# Mutating a nanobody against a DUF2147 protein

The target was a DUF2147 domain-containing protein from a Legionellales bacterium.

Target sequence: MTNYANKRNFFRTALLIIGYCVAQLAFAANTSPVGRWQTIDDGDNKPRSIVKINESNGVLSGNIEKIYYRTGEGPSDLCSKCTGERHNKPFIGMNILWGLTRYPDGQWKGGKIIDPESGNTYRCKLQVSPDGKTMTVRGYLGVSLLGRDQTWLRVS

Starting nanobody, numbered sequentially along the chain: QVQLVQSGGGLVQAGGSLRLSCAASVRLSDDFLLGWYRQAPGKQRELVADIKGDGRTDYADSGKGRFTISRDNAKNTVYLQMNRLKPEDTAVYYCHAENGANDKEEAWGQGTQVTVSS

Modelled complex:
Amino acid sequence: MTNYANKRNFFRTALLIIGYCVAQLAFAANTSPVGRWQTIDDGDNKPRSIVKINESNGVLSGNIEKIYYRTGEGPSDLCSKCTGERHNKPFIGMNILWGLTRYPDGQWKGGKIIDPESGNTYRCKLQVSPDGKTMTVRGYLGVSLLGRDQTWLRVS
Amino acid sequence: QVQLVQSGGGLVQAGGSLRLSCAASVRLSDDFLLGWYRQAPGKQRELVADIKGDGRTDYADSGKGRFTISRDNAKNTVYLQMNRLKPEDTAVYYCHAENGANDKEEAWGQGTQVTVSS
Repeated sequence: MTNYANKRNFFRTALLIIGYCVAQLAFAANTSPVGRWQTIDDGDNKPRSIVKINESNGVLSGNIEKIYYRTGEGPSDLCSKCTGERHNKPFIGMNILWGLTRYPDGQWKGGKIIDPESGNTYRCKLQVSPDGKTMTVRGYLGVSLLGRDQTWLRVS
Repeated sequence: QVQLVQSGGGLVQAGGSLRLSCAASVRLSDDFLLGWYRQAPGKQRELVADIKGDGRTDYADSGKGRFTISRDNAKNTVYLQMNRLKPEDTAVYYCHAENGANDKEEAWGQGTQVTVSS
């Protein structure tokens, strides 16, 4: 009786350990910035755009995928205030975030973000929340008095 | 405590060249983000160029194709080579170092005047 019970207990114990390990892996949150993110307008606290973030060779880039148009805006609008290669280009598809790499503190840094409405480019760093649902995006100039944090909401 | 000491500014005629240097007081790891900013009278300080520890660079549109940033890790020095200078490049130039591994560790150079006469 004891020998048969020991064999059955051994197999059941091994199966529980395997099942426990699988369950532990299923709780990991996605903390990658890669994906689609809803940006929020600071002025009215409503959705402004969807930005799609990709990673290539350890470097993030982000492009406008969708705009929540206000009265008088539309898909034919161009970035007249942008300079260089972005001047008079459509907002949809525009690369607005680039050059970020991952740093030892878990943030992505060393990149840039452009505000297409003003045409201004800022130094950029970002961090995804521990639950993977939000991302803090900071735009700043060196000792600029107006460094701004924005919270973007993960769509996918 | 990182300290940055700048050199290499001055007066130059339009079309000329200058090389700015910025030496750090301590060895800078590859985690440091190094850059050059400038500030013209009455304007906000703006980023001109930066360089990562792995040598990747980025340039503001105003200097792209004319300015070259480089770093010499053995000498703890960052450089800005400025060619084909224009009167619009007249500003005080500042170097900046930011430790990407420690957000509290950053420093500014003292500033170097660059004046481009027409």

All structures and binding outcomes here were computed, not measured.

Design 1. The mutation L33→I changed a CDR1 leucine that rested against the target's Y103 and G110. With it, the nanobody's predicted hold on the target tightened. I33 kept only the Y103 contact. Elsewhere, binder R56 met target V59, while binder D50 and E98 lost salt bridges to target R123 and K125, respectively. These contacts did not readily explain the gain. L33→I was carried forward into the parent, the best design so far.

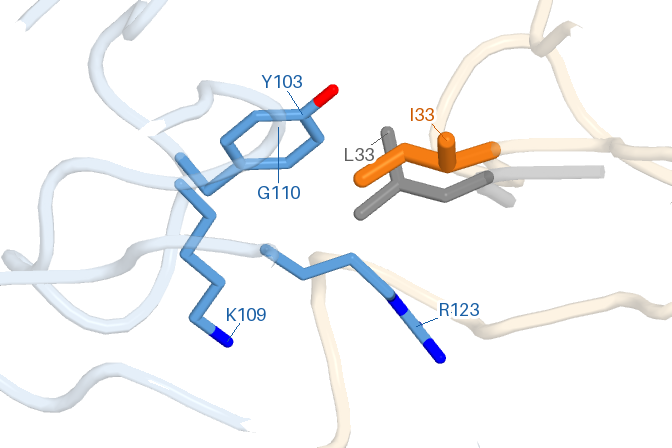
L33→I beside target Y103, K109, G110 and R123, with the old side chain gray, the new one orange and target residues blue. Only one of the repeated predictions is pictured each time, with dashes for its possible hydrogen bonds; the text goes by what most predictions agree on, which may be fewer bonds.

Design 2. G100→L added a side chain in CDR3, where the glycine's backbone hydrogen-bonded to target K109. In terms of predicted binding, this was an improvement over the parent, and it was kept. L100 preserved that bond and settled against target Y103 and G110, probably covering surface that glycine had left bare. The pose also shifted: binder I33 moved from target Y103 to R123, and binder Y37 and Q44 reached target L141.

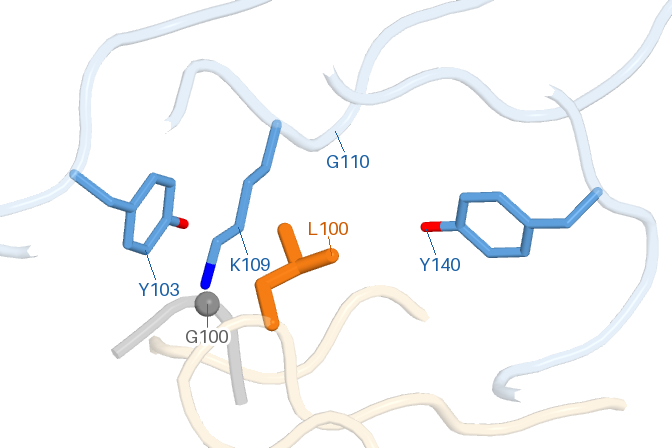
G100→L with target Y103, K109, G110 and Y140.

Design 3. D58→A removed a CDR2 carboxylate that lay against target W98 and K112, hydrogen-bonding to the tryptophan and forming a salt bridge with the lysine. Were it adopted, the target was predicted to be held far more weakly. No reliable pose emerged, suggesting that those polar contacts helped anchor the nanobody. The parent stayed.

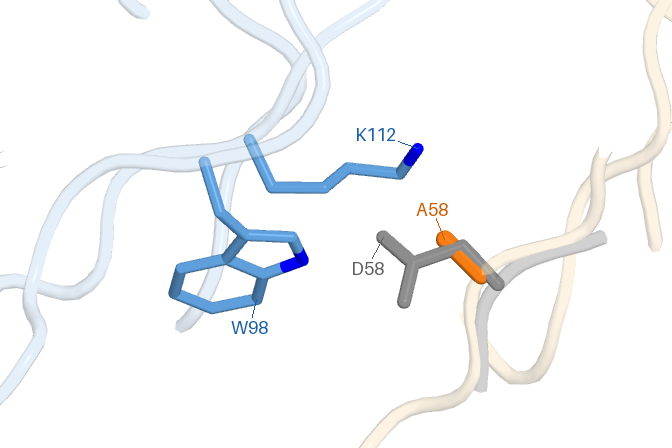
D58→A overlaid on the parent's pose, with target W98 and K112.

Design 4. Next came D103→Y, at a CDR3 aspartate salt-bridged to target K125, and the result was a looser predicted binder than the parent. The tyrosine leaned on target L145 instead, and binder Q44 lost touch with target L141. A nonpolar contact apparently did not repay the lost charge pair, so the aspartate remained.

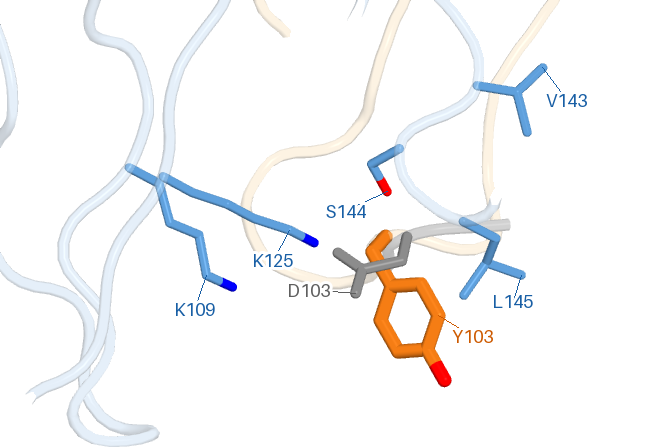
D103→Y with target K109, K125, V143, S144 and L145.

Design 5. D50→E and E98→F were made together. In CDR2, D50 formed salt bridges with target K112 and R123; in CDR3, E98 paired with the same arginine and hydrogen-bonded to target Y140. Under these mutations, computed binding was far worse, and neither was kept. E50 retained its salt bridges, but F98 traded the glutamate's partners for target V143, and the binder's framework let go of target L141. Removing a charge beside target R123 plausibly hurt, though this design alone could not divide the blame.

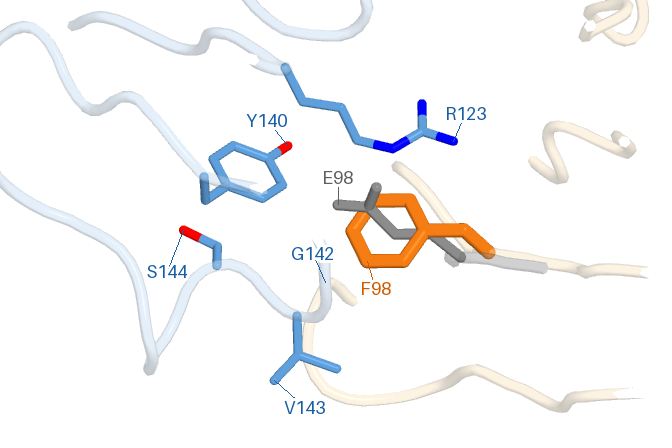
E98→F with target R123, Y140, G142, V143 and S144.

Design 6. I33→W and D50→W replaced an isoleucine that touched target R123 and the aspartate paired with target K112 and R123. The prediction was that they left the nanobody binding far less tightly. It could not be placed on the target with confidence, and the parent stood. Crowding by the large rings, loss of the negative charge, or both may have been responsible.

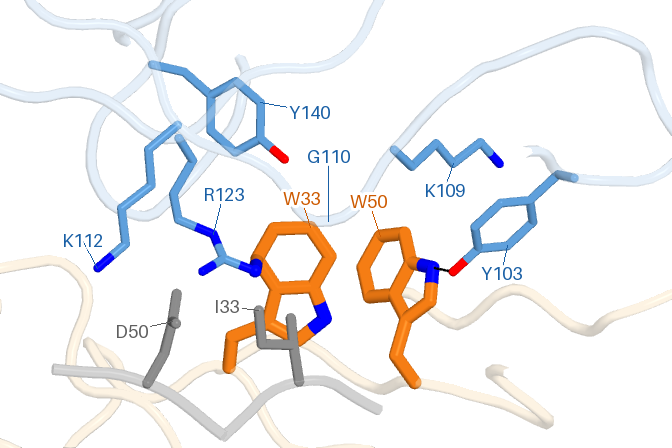
I33→W and D50→W with target Y103, K109, G110, K112, R123 and Y140.

Design 7. D58→N put a neutral amide in place of the carboxylate that engaged target W98 and K112. With this mutation, the modelled hold on the target loosened sharply, and no dependable pose was found. Asparagine is about the size of aspartate and can still form hydrogen bonds, so the charge itself seemed to matter. D58 was retained.

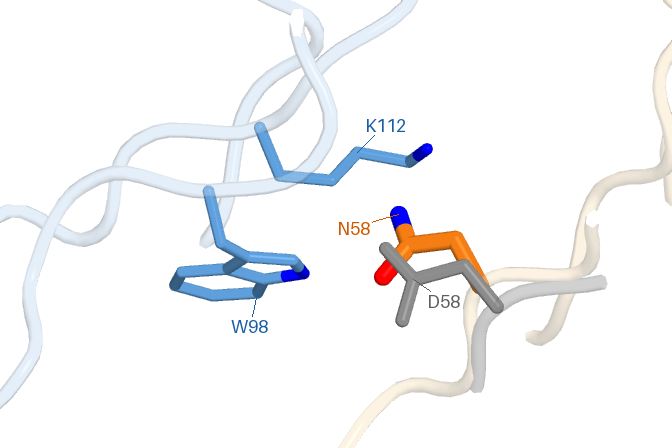
D58→N overlaid on the parent's pose, with target W98 and K112.

Design 8. D50→E, now on its own, lengthened the acid that bridged target K112 and R123. For predicted binding, it was a step backward from the parent, and it was dropped. Those bridges survived, but binder Q44 left target L141, and binder D61 exchanged its salt bridge with target R86 for a hydrogen bond to target T83. The extra length may have nudged the framework out of place. The loss was smaller than in design 5, suggesting that E98→F had added harm there.

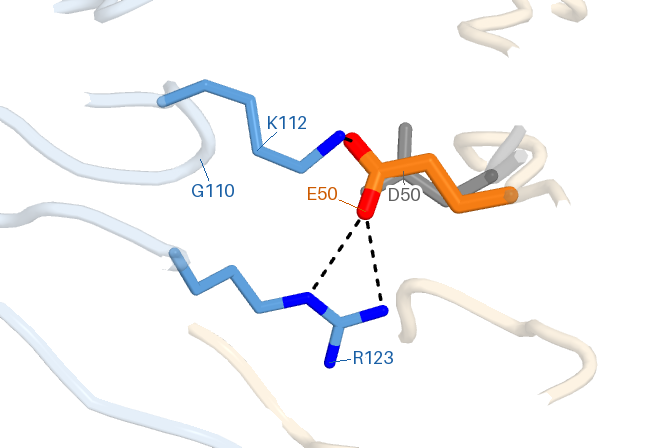
D50→E with target G110, K112 and R123.

Design 9. K52→R was combined with A101→L. The CDR2 lysine hydrogen-bonded to the backbone of target G99 and G110, while the CDR3 alanine had no consistent partner. With the pair adopted, the target was expected to be held more tightly, and this became the parent. R52 kept the lysine's bonds and added others to target T101, Y103 and the backbone of K109, while binder L101 lay against target Y103. Arginine's broad hydrogen-bonding head and leucine's larger nonpolar surface could both have helped, but neither was tested alone.

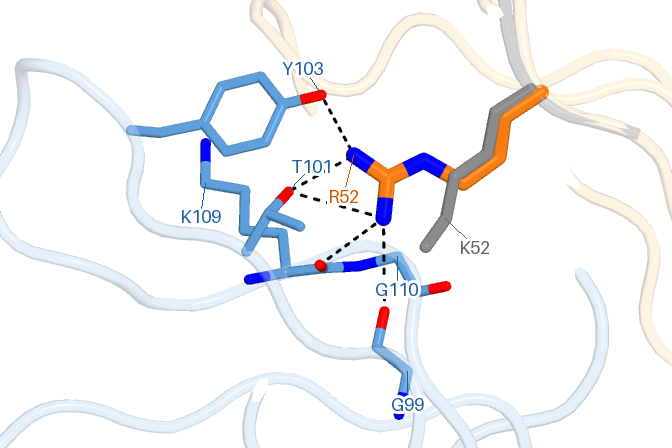
K52→R with target G99, T101, Y103, K109 and G110.

Design 10. The mutation under test was L101→I, at the leucine touching target Y103, and it gave about as tight a predicted binder as the parent. Isoleucine met the same ring, which seemed indifferent to where this side chain branched. The parent kept L101.

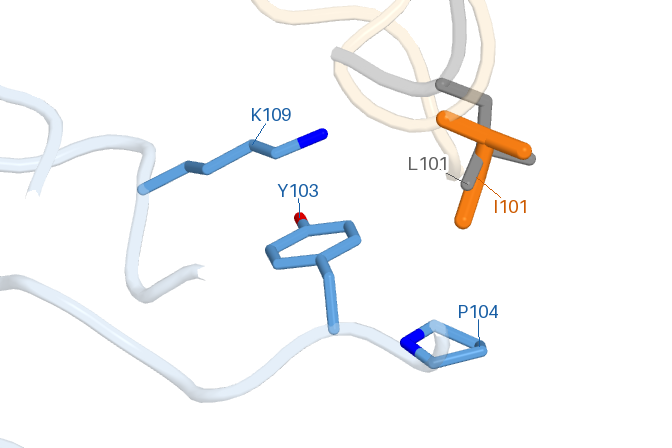
L101→I with target Y103, P104 and K109.

Design 11. L100→Y placed an aromatic ring where leucine nestled against target Y103, K109 and G110. Under this mutation, modelled binding was much worse, so leucine stayed. Y100 still touched target Y103 and G110 and kept its backbone hydrogen bond, but binder R52 lost its packing against target T101 and its bond to the backbone of target K109. Since leucine had also beaten glycine, the site appeared to reward filling only up to a point, beyond which neighboring contacts suffered.

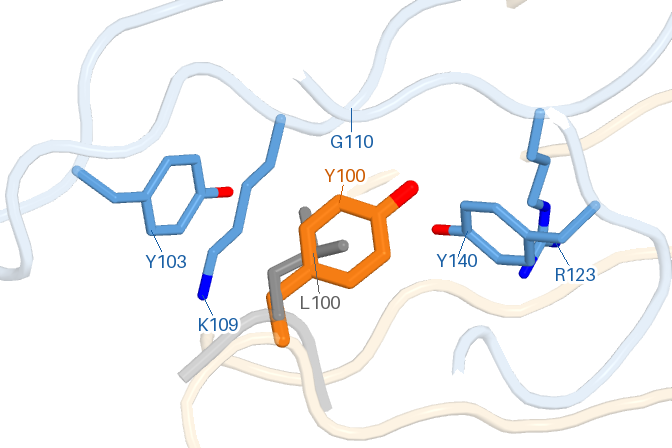
L100→Y with target Y103, K109, G110, R123 and Y140.

Design 12. D58→E extended the acid that hydrogen-bonded to target W98 and paired with target K112. By the prediction, it left the nanobody binding less tightly, and it was set aside. E58 kept the hydrogen bond and still touched the lysine, but the salt bridge was gone. The setback was milder than with alanine or asparagine, suggesting that a negative charge helped, and helped most at aspartate's reach.

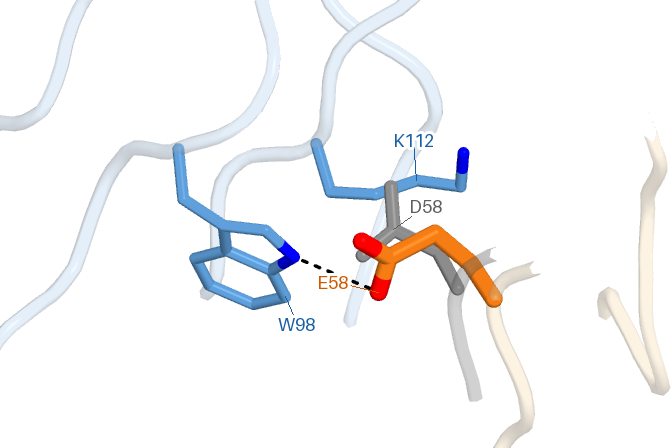
D58→E with target W98 and K112.

Design 13. K104→N changed a CDR3 lysine that had no lasting contact with the target. With it, the predicted hold was essentially unchanged, and the parent stood. N104 only grazed target V143, and binder D103 came near the like-charged target D105 at no evident cost. The position was probably too peripheral to matter much.

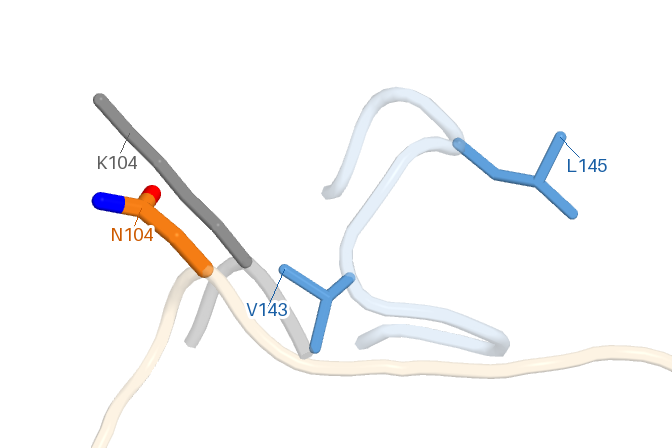
K104→N with target V143 and L145.

Design 14. D58→G removed the whole side chain that held target W98 and K112. In terms of computed binding, this was a large step backward, and it was not carried forward. The nanobody took a different pose, with G58 just brushing target S76. This again suggested that the aspartate helped fix the binder's orientation.

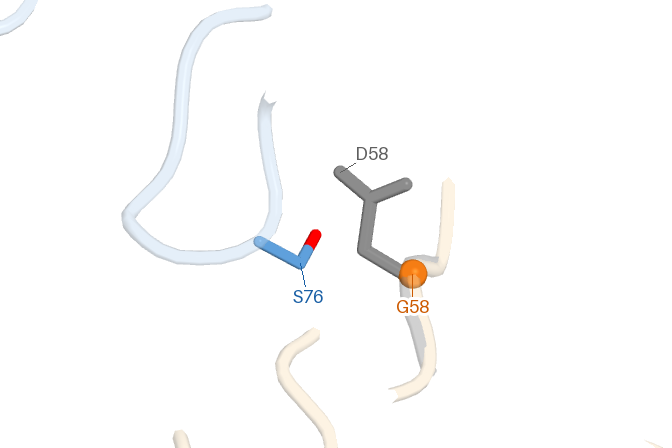
D58→G near target S76, with the parent overlaid on the variant's pose.

Design 15. L34→D introduced a charge at a CDR1 position with no regular partner on the target. Were it adopted, the target was expected to be held about equally tightly. D34 made only glancing contact with target R123, presumably too little to form a useful charge pair. The parent kept L34.

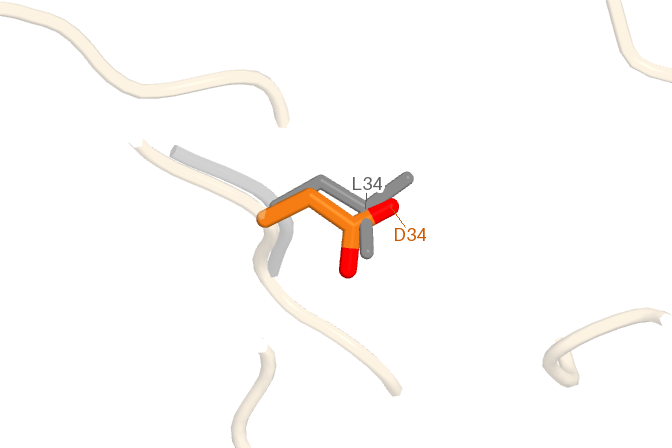
L34→D, with no target residue near enough to be drawn.

The best overall was design 9, which carried L33→I, K52→R, G100→L and A101→L. Its predicted binding was far better than the starting nanobody's, and its interface was modelled with confidence.

Final sequence: QVQLVQSGGGLVQAGGSLRLSCAASVRLSDDFILGWYRQAPGKQRELVADIRGDGRTDYADSGKGRFTISRDNAKNTVYLQMNRLKPEDTAVYYCHAENLLNDKEEAWGQGTQVTVSS

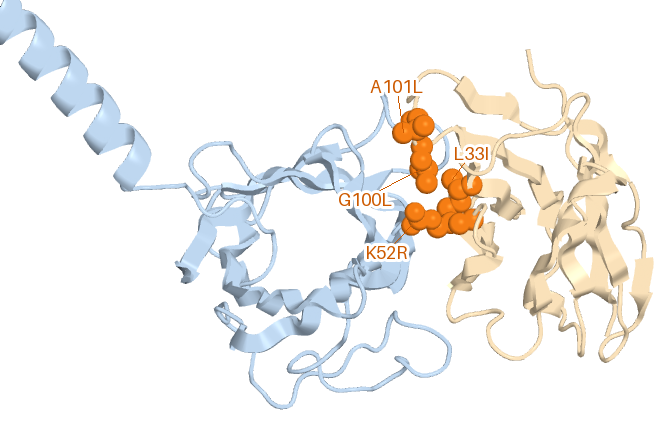
The final complex, with the target pale blue, the nanobody pale orange and side chains that differ from the start as orange spheres.

Against this target, the predictions favored well-placed acids facing its basic residues. Binder D58 paired with target K112 and hydrogen-bonded to W98, and no replacement tried matched it. Binder D50 bridged target K112 and R123, binder E98 engaged target R123 and Y140, and binder D103 paired with target K125. The framework added contacts from Y37 and Q44 to target L141, and from D61 to target R86.

Around target Y103 and G110, the predictions favored medium-sized aliphatic side chains: leucine at binder position 100, and leucine or isoleucine at 101, alongside an arginine at 52 that bonded to the target's backbone. Isoleucine was preferred to leucine at binder position 33, while the mutations tried at 34 and 104 made little difference. The changes to avoid were neutralizing binder D58, lengthening D50 or D58 to glutamate, and putting large aromatic rings in place of the interface acids or L100.